Mutations in a nanobody against a DUF2787 domain-containing protein

The target is a DUF2787 domain-containing protein from Moritella.

Target: MKLNFDSDSLLVPVTQDLMNLLAKVAQEQEIPTGTNTIVFNFRDSTYSNKKGGYHPVEISITCNGGLWQFDYITSFSYQGYPYPELAKEIDFDMSNGTGLVYPLPMRALHEVMDFYPTWEMNFIDYQDSGAFDEVKLSTF

Starting nanobody, numbered sequentially along the chain: QVQLVESGGALVQPGGSLRLSCAASGFTISIRILRWYRQAPGKEREWVAGMLPGSGITSYEDSVKGRFTISRDDARNTVYLQMNSLKPEDTAVYYCNVRLFQEYWGQGTQVTVSS

Co-folded model of the target and the binder:
């Protein structure tokens, strides 16, 4: 399946490298016909609060008029005391126009989007090096 | 192999200044989120200051804003916390933290502000 992205809808500077990465993952998992939303979940199966590891990533895209748009790009970490739970740590939420860099409060996306290129470069490097050994898709 | 080493903690009088350093080895700090935390005896660790990679946007906890400054020296791979107008309530162990997809902590450096 080829994913044709709507470049005019981008609120953060998503690169062609990320788009190609997602398209490759989608092709490998054979997406059902009529799918309108794909949620990509990238995990390090050994990540735990005690041992550390690579923080999981979730990326959601939705098809509108034959073109795919980004809903959010999010990473998670164990947070809280004394019993840490997995929660959003970095969130580029294009659907709501908000951004999060834990522990800072949620703010407008444009206030944190200068950070996005560095986030993306690191994510792609880690995915390419095999840091995320589990990649799962949810389709709607 | 990855290591963060804080230094510069000391005993100072109220109104004094200190500069904390955090030297990193085994990775490059310029592409990571840089943070300082502190923990006073019997209290939870609290975020103090942070710096985003790239643009270098900085943020501070309200009680230290205007008194503390986070900075970095990419050539020395080192993060700094300049602390001015120190108060007794700033007494804590200060920790360097580096995060992006992985998280690393230093061992901490003690800052004591005598009343």
């Amino acid at each position: 399946m080829k994913l044709n992205f709507d470049s005019d809808s981008l609120l953060v500077p998503v690169t062609q490298d990320l788009m190609n990465l997602l398209a490759k993952v989608a092709q490998e998992q054979e997406i059902p016909t009529g799918t309108n939303t794909i949620v990509f979940n990238f995990r390090d199966s050994t990540y735990s609060n005690k041992k550390g590891g690579y923080h999981p990533v979730e990326i959601s895209i939705t098809c509108n008029g034959g073109l795919w748009q980004f809903d959010y790009i999010t990473s998670f970490s164990y947070q809280g005391y004394p019993y840490p739970e997995l929660a959003k740590e970095i969130d580029f939420d294009m659907s709501n126009g908000t951004g999060l860099v834990y522990p800072l409060p949620m703010r407008a996306l444009h206030e944190v989007m200068d950070f996005y290129p560095t986030w993306e470069m690191n994510f792609i490097d880690y995915q390419d090096s095999g840091a995320f050994d589990e990649v799962k898709l949810s389709t709607f | 192999q990855v290591q963060l080493v804080e230094s510069g903690g000391a005993l100072v009088q109220p109104g004094g200044s200190l500069r904390l350093s955090c030297a990193a080895s085994g990775f490059t700090i310029s592409i990571r989120i840089l943070r300082w935390y502190r923990q006073a005896p019997g209290k939870e660790r609290e975020w103090v200051a942070g710096m985003l990679p790239g643009s270098g946007i900085t943020s501070y906890e309200d009680s230290v804003k205007g008194r503390f400054t986070i900075s970095r020296d990419d050539a020395r791979n080192t993060v700094y916390l300049q602390m001015n107008s120190l108060k007794p309530e700033d007494t804590a162990v200060y920790y360097c933290n580096v995060r992006l997809f992985q998280e690393y902590w230093g061992q901490g450096t003690q800052v004591t502000v005598s009343s």

The structures and binding outcomes described here were all computed; none was measured in a laboratory.

1. The first mutant carried G54P in CDR2 and R99Y in CDR3. It was predicted to bind far better than the starting nanobody, and became the template. Arg99 had lain against the target's His55 and formed a salt bridge with Glu89. Tyr99 gave up that salt bridge but hydrogen-bonded to His55, Ser75 and Glu89, and also touched Ile90. Gly54 had made no steady contact, whereas Pro54 rested against Asp114, on a target helix. Tyrosine may suit this mixed patch because it offers both an aromatic ring and a hydroxyl, but the two mutations were not separated.

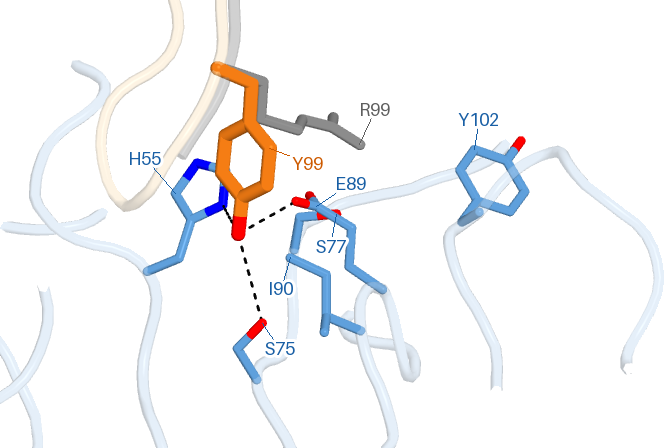
The R99Y mutation near target residues His55, Ser75, Glu89 and Ile90, with the old side chain in gray, the new one in orange and the target in blue. The close-ups each come from a single predicted structure, whose polar contacts are dashed; the description keeps to bonds found in a majority of the models.

2. The next mutant combined P54A in CDR2 with Y99W and F101M in CDR3. Its predicted binding was worse, so the template stayed as it was. Ala54 lost the contact with Asp114 and only grazed Thr118. Trp99 kept a hydrogen bond to Glu89 and reached Val101, but no longer engaged His55 or Ser75. Met101 retained the backbone pairing with His55 and most of the neighboring contacts, though not the one with Phe132. One plausible reason is that the tryptophan could not replace all of the tyrosine's polar contacts; the loss cannot be assigned to any single mutation.

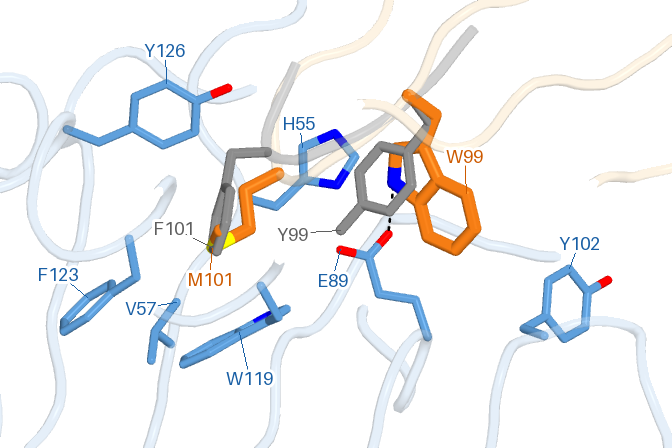
The Y99W and F101M mutations near target residues His55, Glu89, Trp119, Phe123 and Tyr126.

3. I31T and I33F, both in CDR1, were tested together, and the mutant was predicted to bind worse than the template, which was kept. Position 31 had only light contact with the target's Thr118 and Asn122, and threonine left that unchanged. Ile33 had nestled against Ile90 and Phe115; Phe33 turned up instead against Val101, Pro103 and Leu104. The larger ring probably did not fit the space isoleucine had filled, although I31T may have contributed.

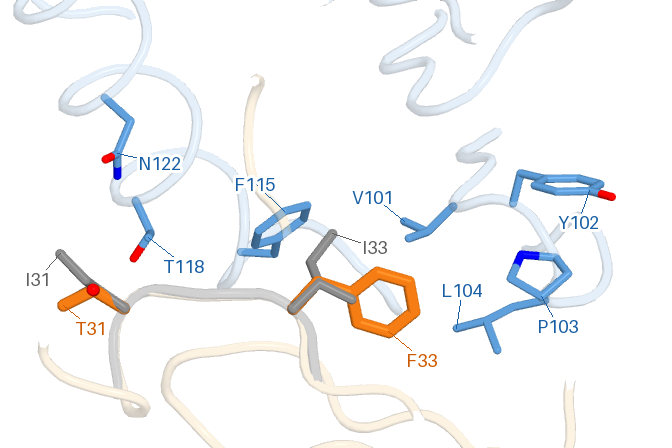
The I31T and I33F mutations near target residues Val101, Pro103, Leu104, Phe115 and Thr118.

4. The single mutation P54R, in CDR2, gave a mutant predicted to bind far worse, and the template was retained. Pro54 had rested against Asp114. No reliable position could be modelled for the arginine's interface, so its contacts cannot be described. An arginine facing an aspartate might have been expected to help, so simple charge pairing does not explain the result.

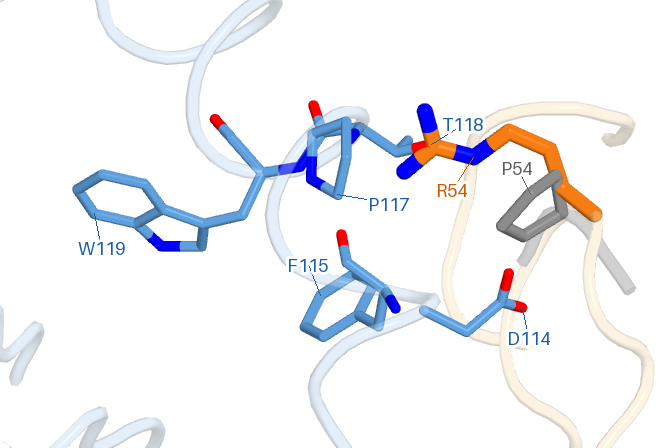
The P54R mutation laid onto the earlier design's pose, near target residues Asp114, Phe115 and Thr118.

5. Q102D, in CDR3, was predicted to weaken binding, and the template was not replaced. Gln102 had both touched and hydrogen-bonded to Tyr54, in a target loop. Asp102 still touched Tyr54 and gained a hydrogen bond to Tyr126, but the one to Tyr54 was gone. Elsewhere, Arg32 lost a hydrogen bond to Asn122 and Phe101 lost its contact with Phe132. A negative charge may simply be poorly suited to this spot.

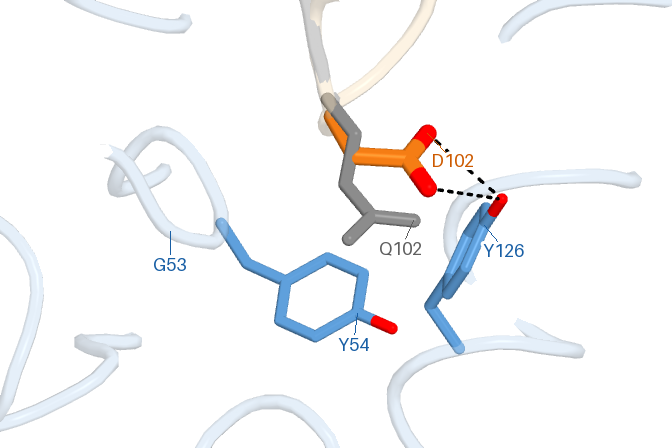
The Q102D mutation near target residues Gly53, Tyr54 and Tyr126.

6. L100F and F101L changed two neighbors in CDR3. Together they were predicted to make binding far worse, and the template stood. Phe100 kept Leu100's contacts with Phe115, Trp119 and Asn122, and its backbone gained a hydrogen bond to Tyr126. Leu101 kept the backbone pairing with His55 but lost contact with Trp119, Asn122 and Phe132. The smaller, non-aromatic side chain at 101 probably filled its pocket less well, though the pair was not separated.

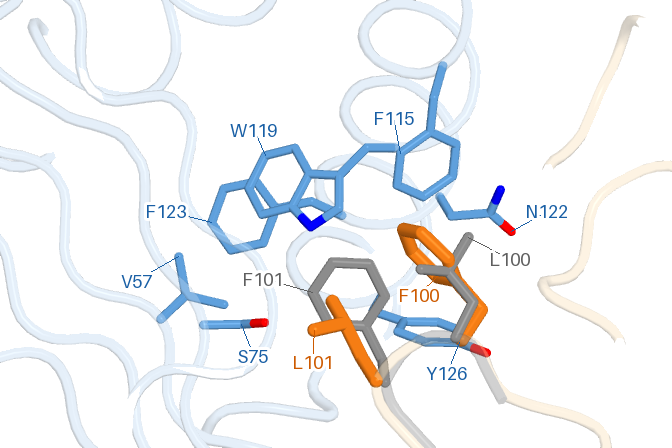
The L100F and F101L mutations near target residues Val57, Phe115, Trp119, Asn122 and Phe123.

7. R35K, in CDR1, yielded a mutant with worse predicted binding, so the template carried on. The Arg35 side chain had hydrogen-bonded to the backbone of Tyr102, in a target loop. Lys35 made only faint contact with Tyr102 and Pro103. Two gains nearby, Leu52 against Leu104 and a hydrogen bond from Ser59 to Arg107, did not offset the change. Keeping the positive charge was evidently not enough, and the lost hydrogen bond is a likely reason.

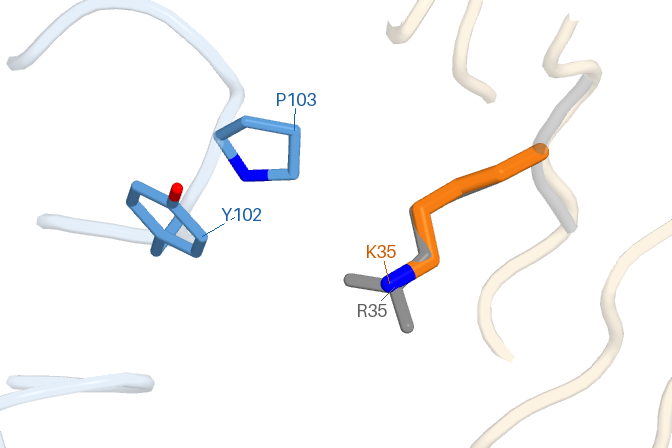
The R35K mutation near target residues Tyr102 and Pro103.

8. L100S, in CDR3, left predicted binding about the same, and the template was kept. Leu100 had covered Phe115, Trp119 and Asn122 on the target's helices; Ser100 replaced this with a hydrogen bond to Asn122. Ile31 gained contact with Met121 and a backbone hydrogen bond to Asn122, while Ile33 lost Ile90 and Phe101 lost Phe132. The new polar contacts may roughly have balanced the lost apolar ones.

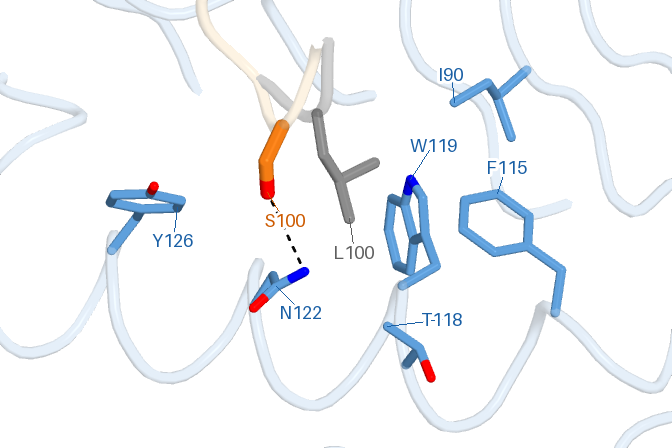
The L100S mutation near target residues Phe115, Trp119 and Asn122.

9. A triple mutant joined P54Q in CDR2 to Y99I and F101Q in CDR3. It was predicted to bind far worse, leaving the template in place. Gln54 exchanged the Asp114 contact for a hydrogen bond to Thr118. Ile99 touched His55 but lost every hydrogen bond tyrosine had made. Gln101 kept the backbone pairing with His55 and hydrogen-bonded to Asn122, yet lost Val57 and Phe132. Putting a polar side chain among so many aromatic residues was probably costly, but the three effects cannot be told apart.

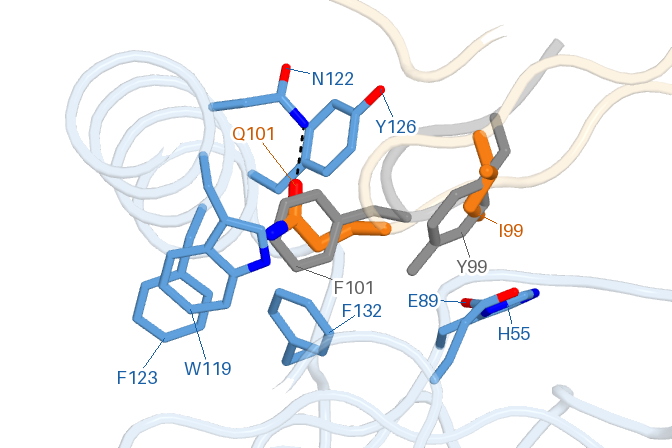
The Y99I and F101Q mutations near target residues His55, Glu89, Asn122, Phe123 and Phe132.

10. Y99D, alone in CDR3, was predicted to bind better and became the new template, now with Asp99. This is surprising from the contacts: the tyrosine's hydrogen bonds to His55, Ser75 and Glu89 disappeared, and Asp99 placed a negative charge near that of Glu89. Ile33 also lost Ile90. Nothing in the modelled interface accounts for the gain.

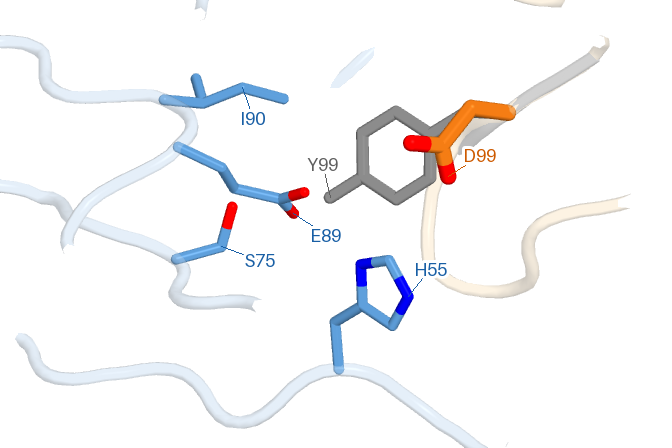
The Y99D mutation near target residues His55, Ser75, Glu89 and Ile90.

11. Q102R, in CDR3, produced a mutant with about the same predicted binding, and the Asp99 template was retained. Arg102 lost glutamine's hydrogen bond to Tyr54 but lay against both Gly53 and Tyr54. The backbone of Ile31 gained a hydrogen bond to Asn122, while Phe101 lost Phe132. The arginine's longer side chain may have offset the missing hydrogen bond through its wider contact.

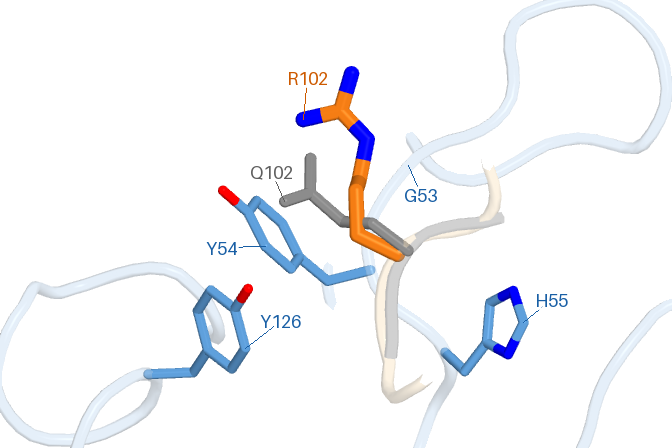
The Q102R mutation near target residues Gly53 and Tyr54.

12. R35N in CDR1 was combined with D99Y and Q102R in CDR3. The mutant was predicted to bind better, and its three mutations entered the template. Asn35 gave up the hydrogen bond to Tyr102's backbone and touched Pro103. Tyr99 now met Glu89, Ile90 and Tyr102, and its side chain hydrogen-bonded to Tyr102's backbone. Arg102 again lay against Gly53 and Tyr54. Tyr99 had been predicted inferior to Asp99 beside Arg35, so its value may depend on its neighbors; the mutations were not tested apart in this setting.

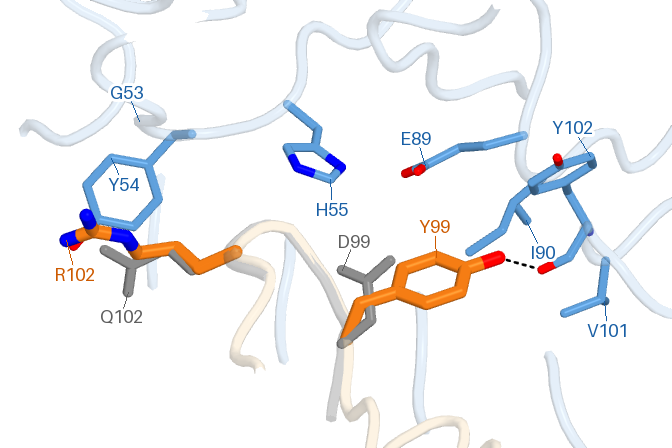
The D99Y and Q102R mutations near target residues Gly53, Tyr54, Glu89, Ile90 and Tyr102.

13. P53L and S55Y, both in CDR2, came next, and the mutant was predicted to bind worse than the template, which was kept. Pro53 had rested against Phe115, but Leu53 found no steady contact. Tyr55 replaced serine's hydrogen bond to Asp114 with one to that residue's backbone, and also touched Phe115. Pro54 meanwhile lost Asp114, and Leu52 lost Val101. The bulkier side chains may have disturbed the loop's fit, with neither clearly responsible.

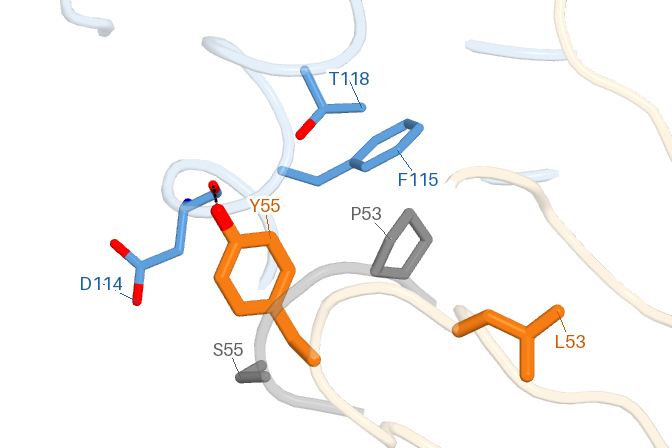
The P53L and S55Y mutations near target residues Asp114, Phe115 and Thr118.

14. S55G in CDR2 and F101R in CDR3 formed a mutant predicted to bind far worse, and the template was unchanged. Ser55 had hydrogen-bonded to Asp114, and Phe101 had sat among Val57, Trp119, Phe123, Tyr126 and Phe132. The new interface could not be modelled reliably, so no replacement contacts can be given. A charged arginine in that aromatic setting is a likely problem, but loss of the serine may also have counted.

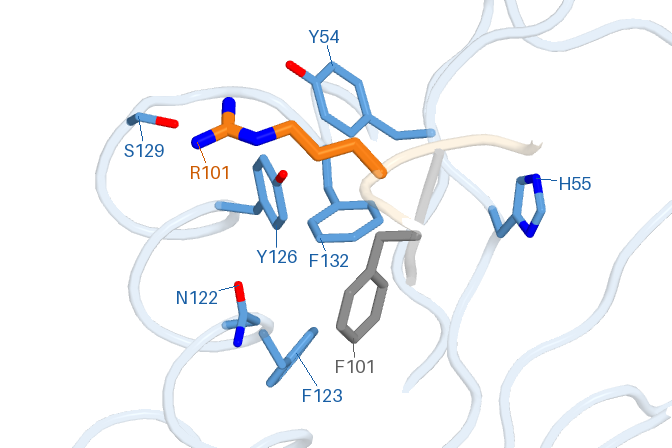
The F101R mutation laid onto the earlier design's pose, near target residues His55, Asn122, Phe123, Tyr126 and Phe132.

15. T58K in CDR2 and R102Y in CDR3 left predicted binding about the same, so the template remained. Thr58 had only grazed Arg107, and Lys58 did no more. Tyr102 took over arginine's contacts with Gly53 and Tyr54. An aromatic ring can evidently cover this small surface about as well as arginine's long chain.

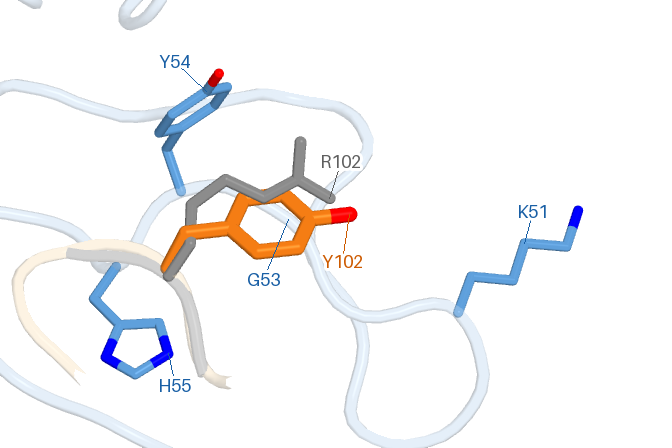
The R102Y mutation near target residues Gly53, Tyr54 and His55.

16. L100N and E103R, both in CDR3, made a mutant predicted to bind far worse, and the template was kept. Asn100 gained hydrogen bonds to Asn122 and Tyr126 but lost leucine's contact with Phe115. Arg103, replacing a glutamate that only skimmed His55, formed a salt bridge with Glu89. Yet Ile33 lost Ile90 and Val101, and Asn35 lost Pro103. The new polar contacts probably did not repay the apolar ones lost, though the two mutations were not separated.

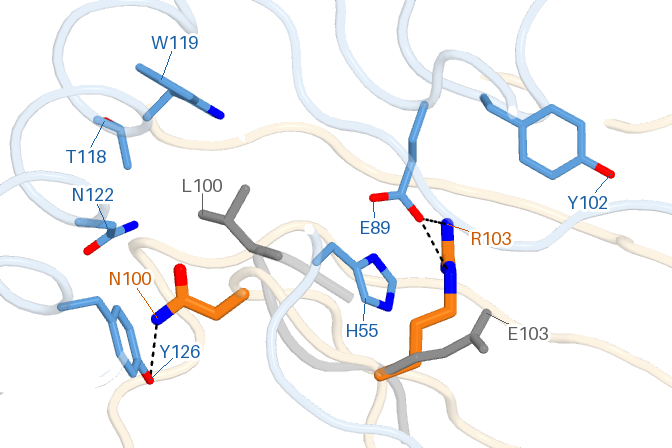
The L100N and E103R mutations near target residues Glu89, Trp119, Asn122 and Tyr126.

The best design overall was therefore the mutant from the twelfth trial, which differs from the starting nanobody by R35N, G54P, R99Y and Q102R and is predicted to bind far better.

Final design: QVQLVESGGALVQPGGSLRLSCAASGFTISIRILNWYRQAPGKEREWVAGMLPPSGITSYEDSVKGRFTISRDDARNTVYLQMNSLKPEDTAVYYCNVYLFREYWGQGTQVTVSS

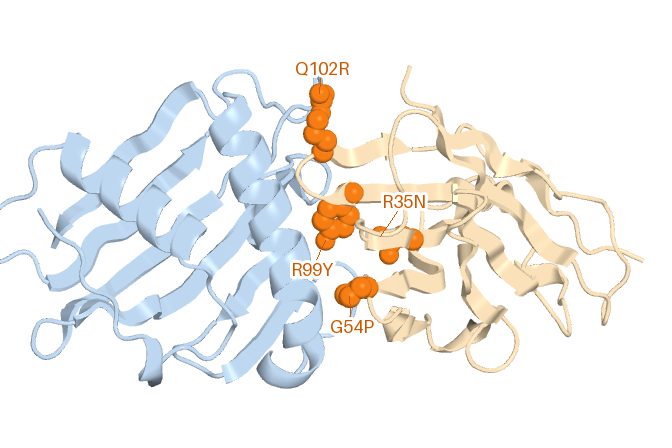
The whole final complex, with the target in pale blue, the nanobody in pale orange and the side chains that differ from the start as orange spheres.

What this target wants from a binder

The predictions favor a large aromatic side chain at position 101, where Phe101 meets Val57, Trp119, Phe123, Tyr126 and Phe132. Methionine, leucine, glutamine and arginine there all accompanied losses, though always alongside other mutations. Next to it, leucine at 100 suits Phe115 and Asn122; serine alone was tolerated, while asparagine appeared only in a much weaker pair.

Position 99 depends on its surroundings. Tyrosine can serve Glu89, Ile90 and Tyr102, but aspartate was predicted better while Arg35 was present. At 35, lysine was worse than arginine, and asparagine succeeded only as part of a group. At 102, glutamine, arginine and tyrosine all seem acceptable against Gly53 and Tyr54; aspartate is best avoided.

In CDR1, Ile33 offers a compact apolar contact with Ile90, Val101 and Phe115. In CDR2, the predictions favor keeping Pro53, Pro54 and Ser55 near Phe115 and Asp114. Arginine at 54 is the clearest thing to avoid, since it was tested alone; the evidence at 53 and 55 comes only from combinations. Trp47, Leu52 and Ser59 also contribute contacts, around Val101 to Arg107, but were never varied. Overall, the predictions favor preserving the apolar core first: added hydrogen bonds or salt bridges did not reliably make up for disturbing it.